# A minibinder against the RNA polymerase β subunit

The target was a segment of the β subunit of DNA-directed RNA polymerase from Enterobacteriaceae, the enzyme that transcribes their genes.

Target sequence: MGSSHHHHHHSSGLVPRGSHMKEPAILAEISGIVSFGKETKGKRRLVITPVDGSDPYEEMIPKWRQLNVFEGERVERGDVISDG

Starting binder, 91 residues: MKLTIEGRKEIEELKYFDIPAYDENGRPIEVLGLTGFELEDPDKIRFVVIIKENGENRALILNVPKSEVEMREVEVDDVKFVDIVFTAEVN

Predicted complex (target, then binder):
Amino acid sequence: MGSSHHHHHHSSGLVPRGSHMKEPAILAEISGIVSFGKETKGKRRLVITPVDGSDPYEEMIPKWRQLNVFEGERVERGDVISDG
Amino acid sequence: MKLTIEGRKEIEELKYFDIPAYDENGRPIEVLGLTGFELEDPDKIRFVVIIKENGENRALILNVPKSEVEMREVEVDDVKFVDIVFTAEVN
């Protein structure tokens, strides 16, 4: 329950919940069609392409993140791409 | 149909501009957006194309072999661009 995120865990007695440490959720920045690109250095490119033809959104996502969406799926701004 | 698409983009960008497109009969196809990026397969490029068809927007996800994409780097006013032309089967 304490904030035991410190890197030197000298006998503090708190069990860090590393597997439950908050990774920020990845939310769709814009509405559009989801597609994934090439993996580079352990990250994968997320591309969201608006159906009105406006500029796409791109972000490099660590490949270990669990994804809540599939290739070609339509998402709306704010939809969860990855819970963490 | 076979869709022939042209486009130009800046080197580091994913989105193309100046995107004339035509079907196999030479009829123009309205393209609202063309985005391209690499896949794990190094021999292919993924294009996401937004076309307007019968008043409605349609998204196409195309995996095109790089050998079938004509590519040329050009420089205009000290800015580097990539020009492309490719044909893809749709529907």

The site comprised target strand residues, including I33, S35 through E39, V47 and T49, together with the loop from P50 to P56 and the nearby E71. All structures here were computed, so every binding effect is a prediction and none is a measurement. Each mutant was compared with the template, meaning the best design up to that point.

## The binder's loops and facing strands

L14K put a charge in a binder loop where leucine had packed against target E58. Carrying it, the binder was predicted to interact more weakly than the template. The lysine found no steady partner, and neighboring K15 lost its contacts with target G53, D55 and P56, apart from the salt bridge. Leucine probably helped seat this loop.

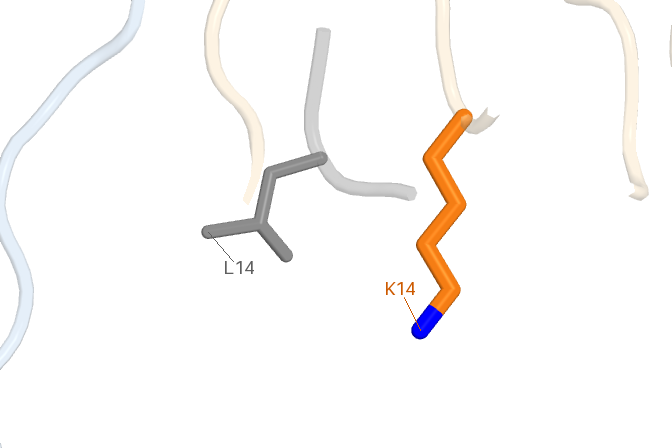
L14K, with the earlier binder overlaid on the new pose, the old side chain gray and the new orange; target residues, blue in these close-ups, are too distant to appear. Dashes in these pictures mark polar contacts in a single prediction; the text goes by what most predictions agree on, which may be fewer bonds.

E38I replaced a loop glutamate that paired backbone to backbone with target K38, packed against it and formed a salt bridge. The mutation strongly disfavored modeled binding. No reliable pose emerged; perhaps isoleucine, branched right beside the backbone, interfered with the pairing.

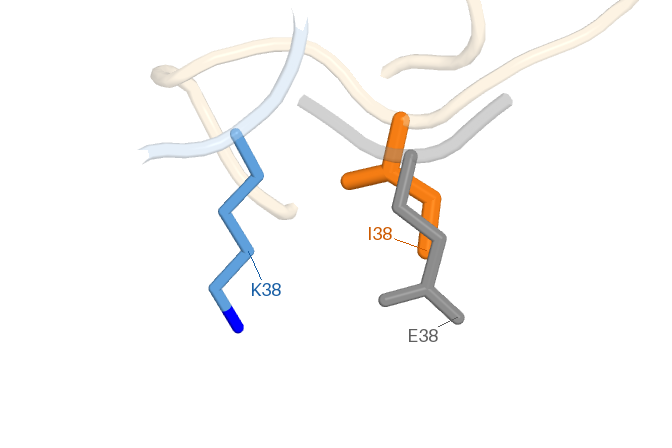
E38I beside target K38.

K15M removed a lysine that hydrogen-bonded to the target's G53 backbone, lay against D55 and P56, and formed a salt bridge with D55. Versus the template, this variant was probably the weaker binder. Methionine rested on target S54, D55 and P56 but made neither polar interaction, suggesting that the charged tip mattered beside this acidic loop.

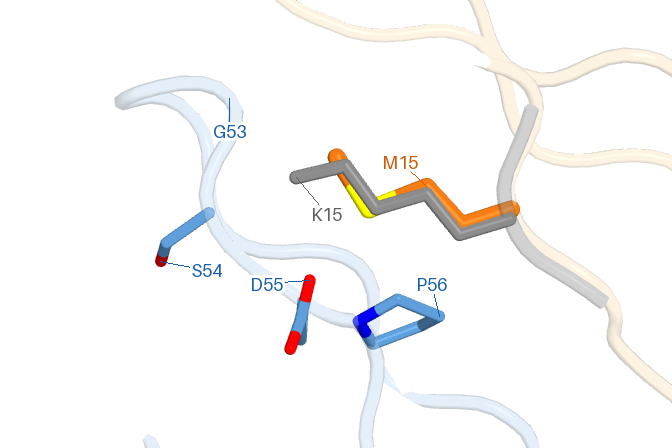
K15M with target G53, S54, D55 and P56.

I61S shortened a strand 4 residue that only grazed target I33, E71 and G72. The computed interaction was weaker than the template's. Serine made no lasting contact, and binder R46 lost its hydrogen bonds to target S35 and F36. The isoleucine may have helped position that arginine.

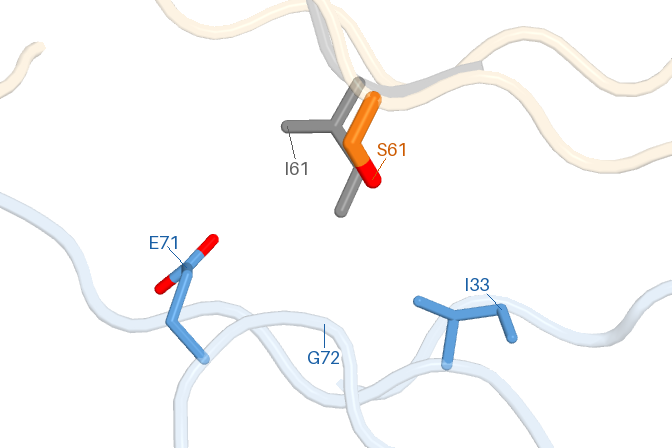
I61S near target I33, E71 and G72.

V48A trimmed a strand 3 valine that sat against target T49. This heavily disfavored predicted binding. Alanine still reached T49, and binder F37 gained contact with target F36, but binder R46 lost its bond to the F36 backbone and I50 left target G53. The missing methyl groups likely loosened the fit along the strand.

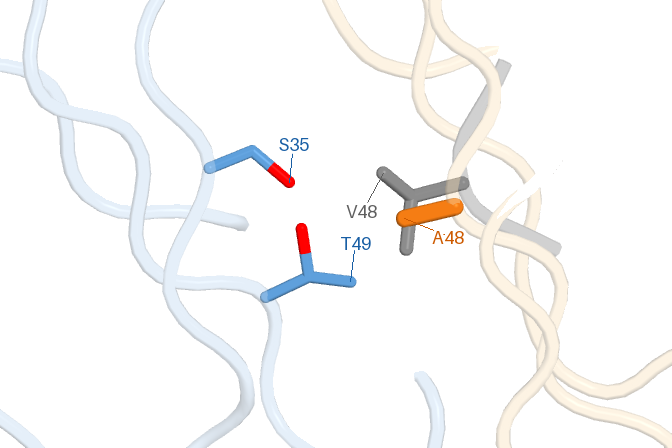
V48A with target S35 and T49.

E38R reversed the charge of the glutamate paired with target K38. This variant was expected to be a much weaker binder than the template. It could not be placed with confidence, plausibly because arginine and lysine repelled each other where the backbones had to meet.

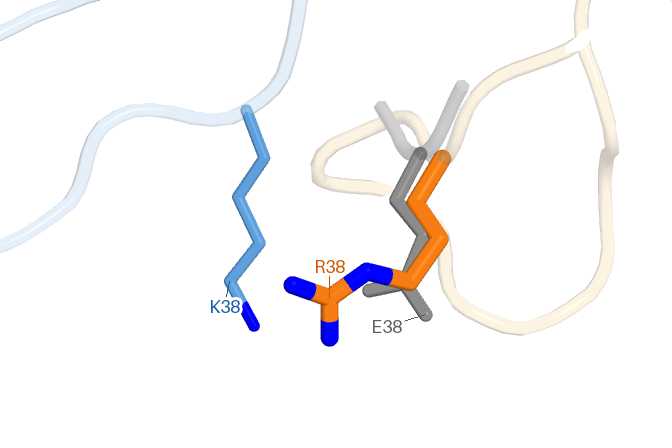
E38R beside target K38.

## An outlying loop and strand 3

V69I enlarged a binder loop residue that had no steady contact with the target. With it, the modeled interaction was stronger, and the mutant became the template. Isoleucine also stayed clear of the target, although binder F37 gained packing on target F36. Any effect was presumably indirect; the contacts did not explain it.

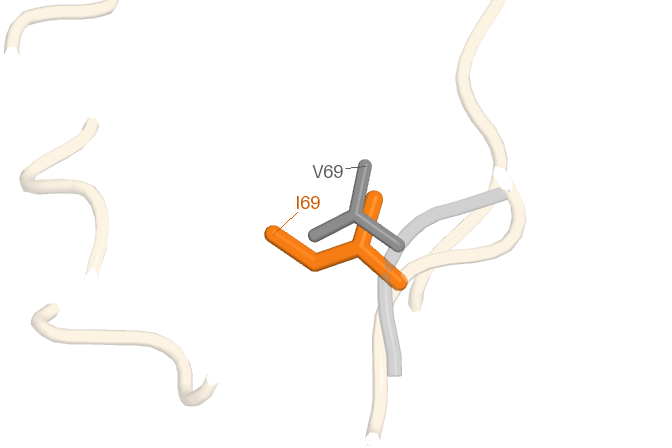
V69I, with no target residue near enough to draw.

R46Q exchanged a strand 3 arginine that hydrogen-bonded to the target's F36 backbone and met E71 through packing and a salt bridge. The mutation greatly disfavored computed binding. Glutamine hydrogen-bonded to target S35 and E71, but the salt bridge and backbone bond were gone. Neutral hydrogen bonds apparently could not replace arginine's reach and charge.

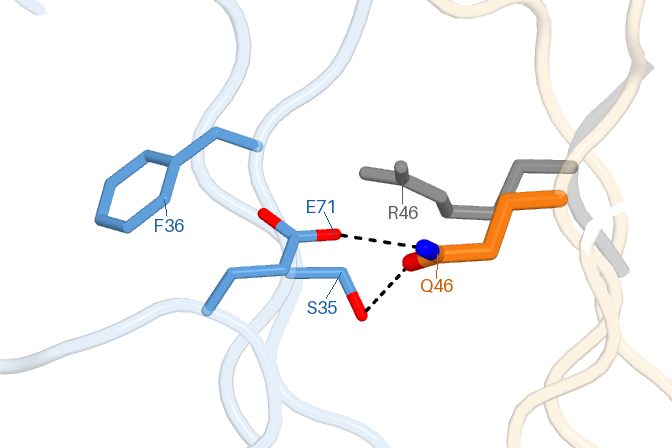
R46Q with target S35, F36 and E71.

R46Y put an aromatic ring in place of that same link to target F36 and E71. Against the template, it was probably a far weaker binder. No dependable pose was found. Like glutamine, tyrosine lacked the positive charge, and its rigid ring may have fitted poorly too.

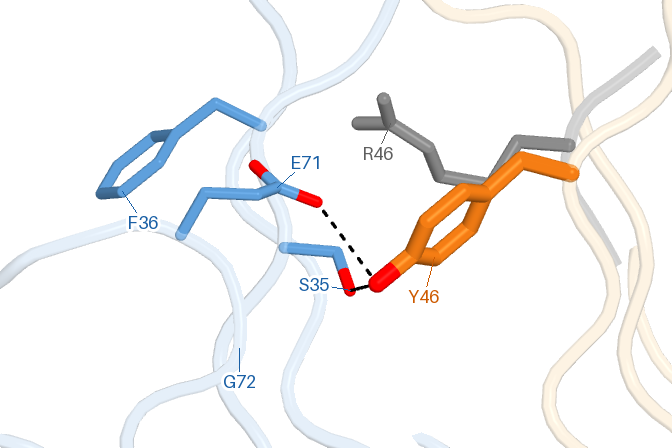
R46Y among target S35, F36, E71 and G72.

V48Y enlarged the valine lying on target T49. The predicted interaction fell far below the template's. The complex had no convincing arrangement, and together with the alanine result this suggested a snug space that valine filled and tyrosine overfilled.

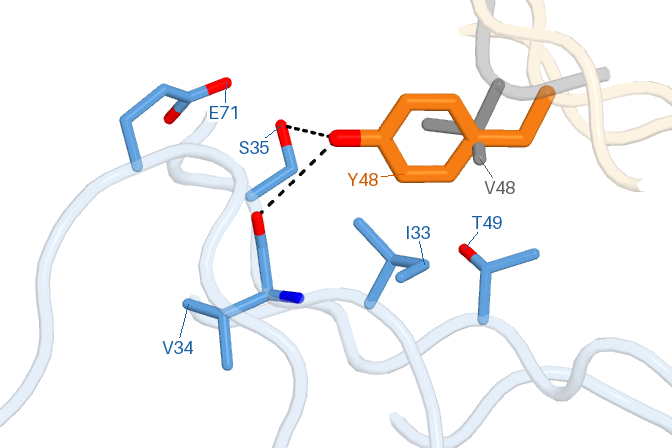
V48Y with target I33, V34, S35, T49 and E71.

## Strand 2 and the loop beyond it

F37I replaced a strand 2 phenylalanine that now spread across target F36, G37, R45 and V47. The mutation favored predicted binding and joined V69I in the template. Isoleucine touched only V47, and binder E38 stopped packing on target K38. However, binder L14 now reached target V47, and I61 settled on target I33 and G72. The smaller side chain may have let the surrounding surfaces close up.

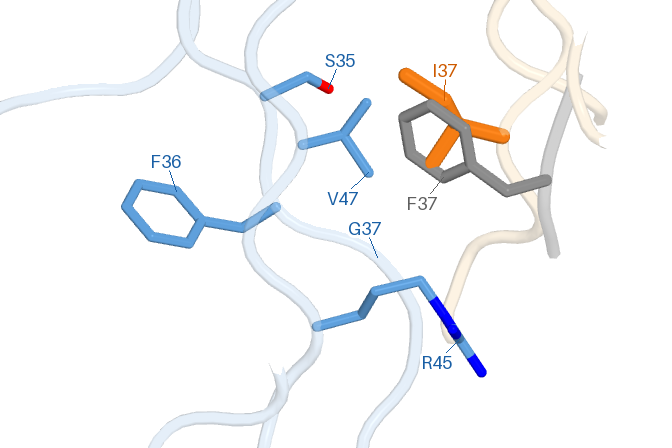
F37I with target S35, F36, G37, R45 and V47.

E40D shortened a loop glutamate that packed on target K38 and E39 and hydrogen-bonded to the E39 backbone, with the two acids close together. This variant was probably the stronger binder, so it too was carried forward. Aspartate kept the backbone bond and the K38 contact without crowding E39's charge, and binder E38 packed on target K38 again. Reduced repulsion was the likely benefit.

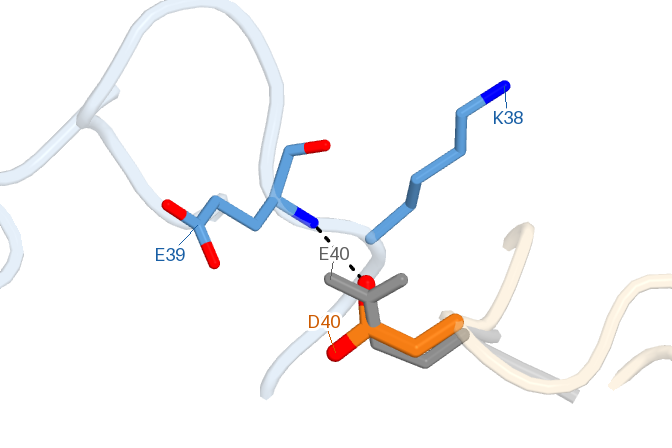
E40D with target K38 and E39.

E38F changed a glutamate that, in this template, packed and paired backbones with target K38 but no longer formed a salt bridge. Carrying it, the binder made a weaker modeled interaction. The backbone bond survived and binder L14 picked up target P56, but the ring did not pack on K38. Its bulk may have been awkward here, though the contacts left that unsettled.

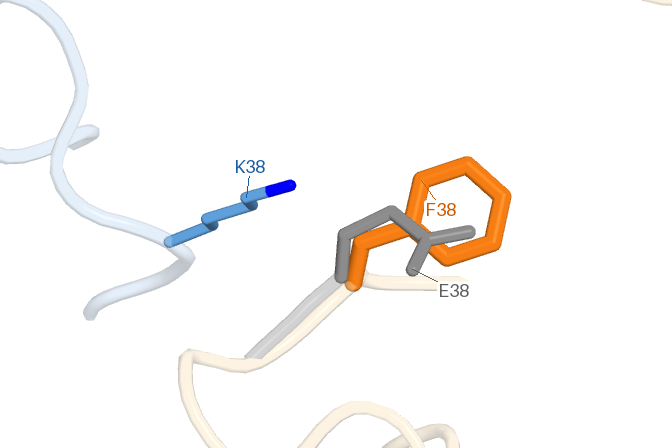
E38F beside target K38.

## Strand 3 and the backbone pairing

V48H introduced a polar ring where valine contacted target T49. It sharply disfavored predicted binding. As with tyrosine, no trustworthy pose resulted, again consistent with a space suited to a compact, nonpolar side chain.

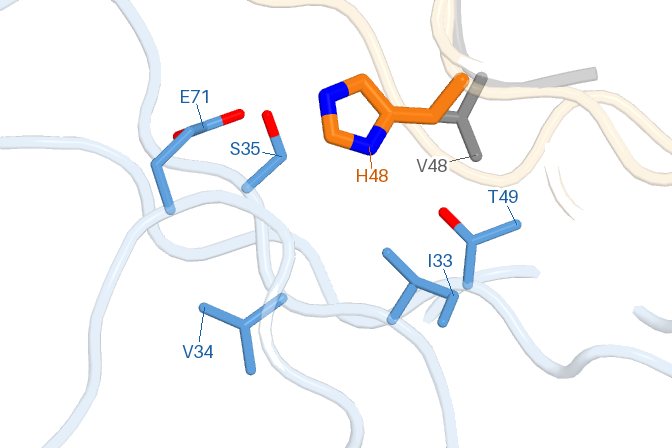
V48H, overlaid on the earlier design's pose, with target I33, V34, S35, T49 and E71.

I50T altered a strand 3 isoleucine nestled against target T49, V51 and G53. Versus the template, this was likely a much weaker binder. Its placement was uncertain. Threonine kept the branching but was smaller and polar, so it probably covered this patch poorly.

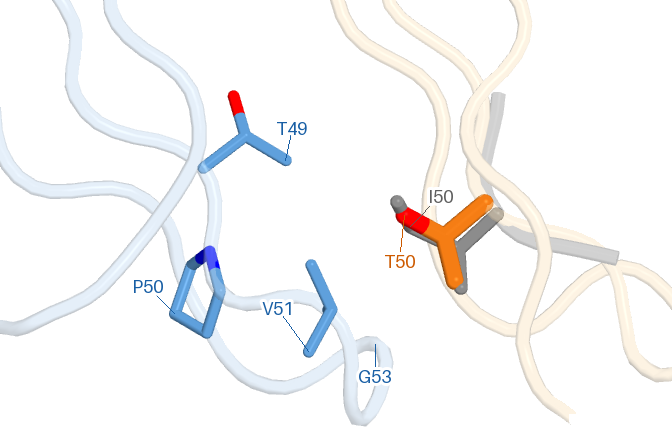
I50T, overlaid on the earlier design's pose, with target T49, P50, V51 and G53.

E38L substituted leucine for the glutamate that lay against target K38 and bonded to its backbone. The computed interaction roughly matched the template's, and E38 was retained. Leucine kept the backbone bond while losing the packing, so a negative charge seemed dispensable in this template. Leucine branches farther from the backbone than isoleucine, which might explain their different outcomes, although they were tried in different templates.

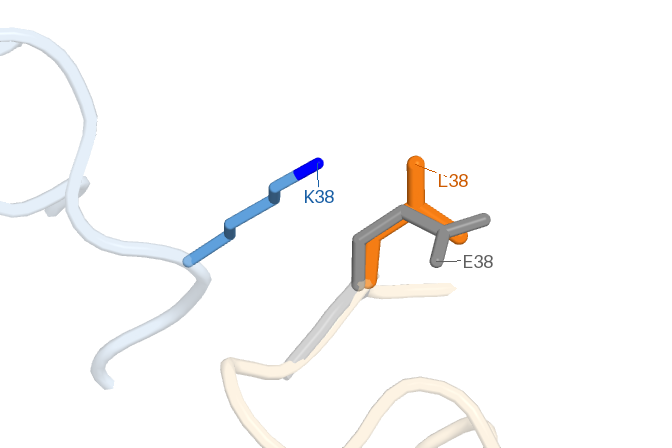
E38L beside target K38.

## The interface as a whole

The best design carried F37I+E40D+V69I. It had a confidently modeled interface and was predicted to bind far better than the starting binder.

Final sequence: MKLTIEGRKEIEELKYFDIPAYDENGRPIEVLGLTGIELDDPDKIRFVVIIKENGENRALILNVPKSEIEMREVEVDDVKFVDIVFTAEVN

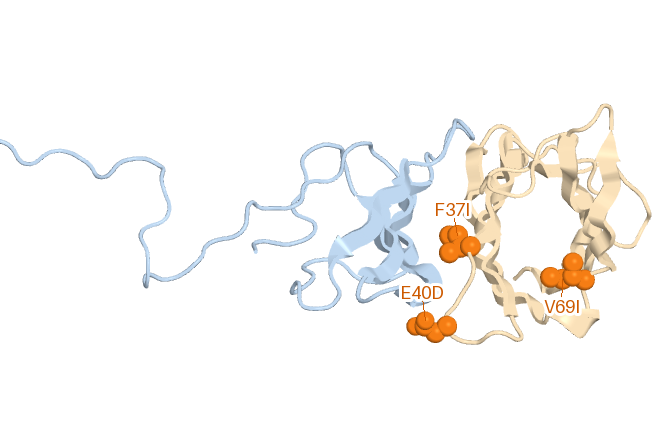
The final complex, with the target pale blue, the binder pale orange and the mutated side chains as orange spheres.

The predictions favored a closely fitted, nonpolar center on the binder: valine at 48 against target T49, isoleucine at 50 against T49, V51 and G53, and isoleucine over phenylalanine at 37 against V47. Binder L14 and I61 were preferred to the polar replacements tried, and isoleucine was favored at 69 for unclear reasons.

Around that center, the models favored two positive binder residues, R46 for target E71 and the F36 backbone, and K15 for target D55 and the G53 backbone. Binder position 38 did best with glutamate or leucine, both preserving the backbone bond to target K38, while position 40 preferred the shorter acid beside target E39. The changes predicted to be most worth avoiding were shrinking 48 or giving it a ring, putting threonine at 50, replacing R46 with a neutral residue, and placing arginine or isoleucine at 38.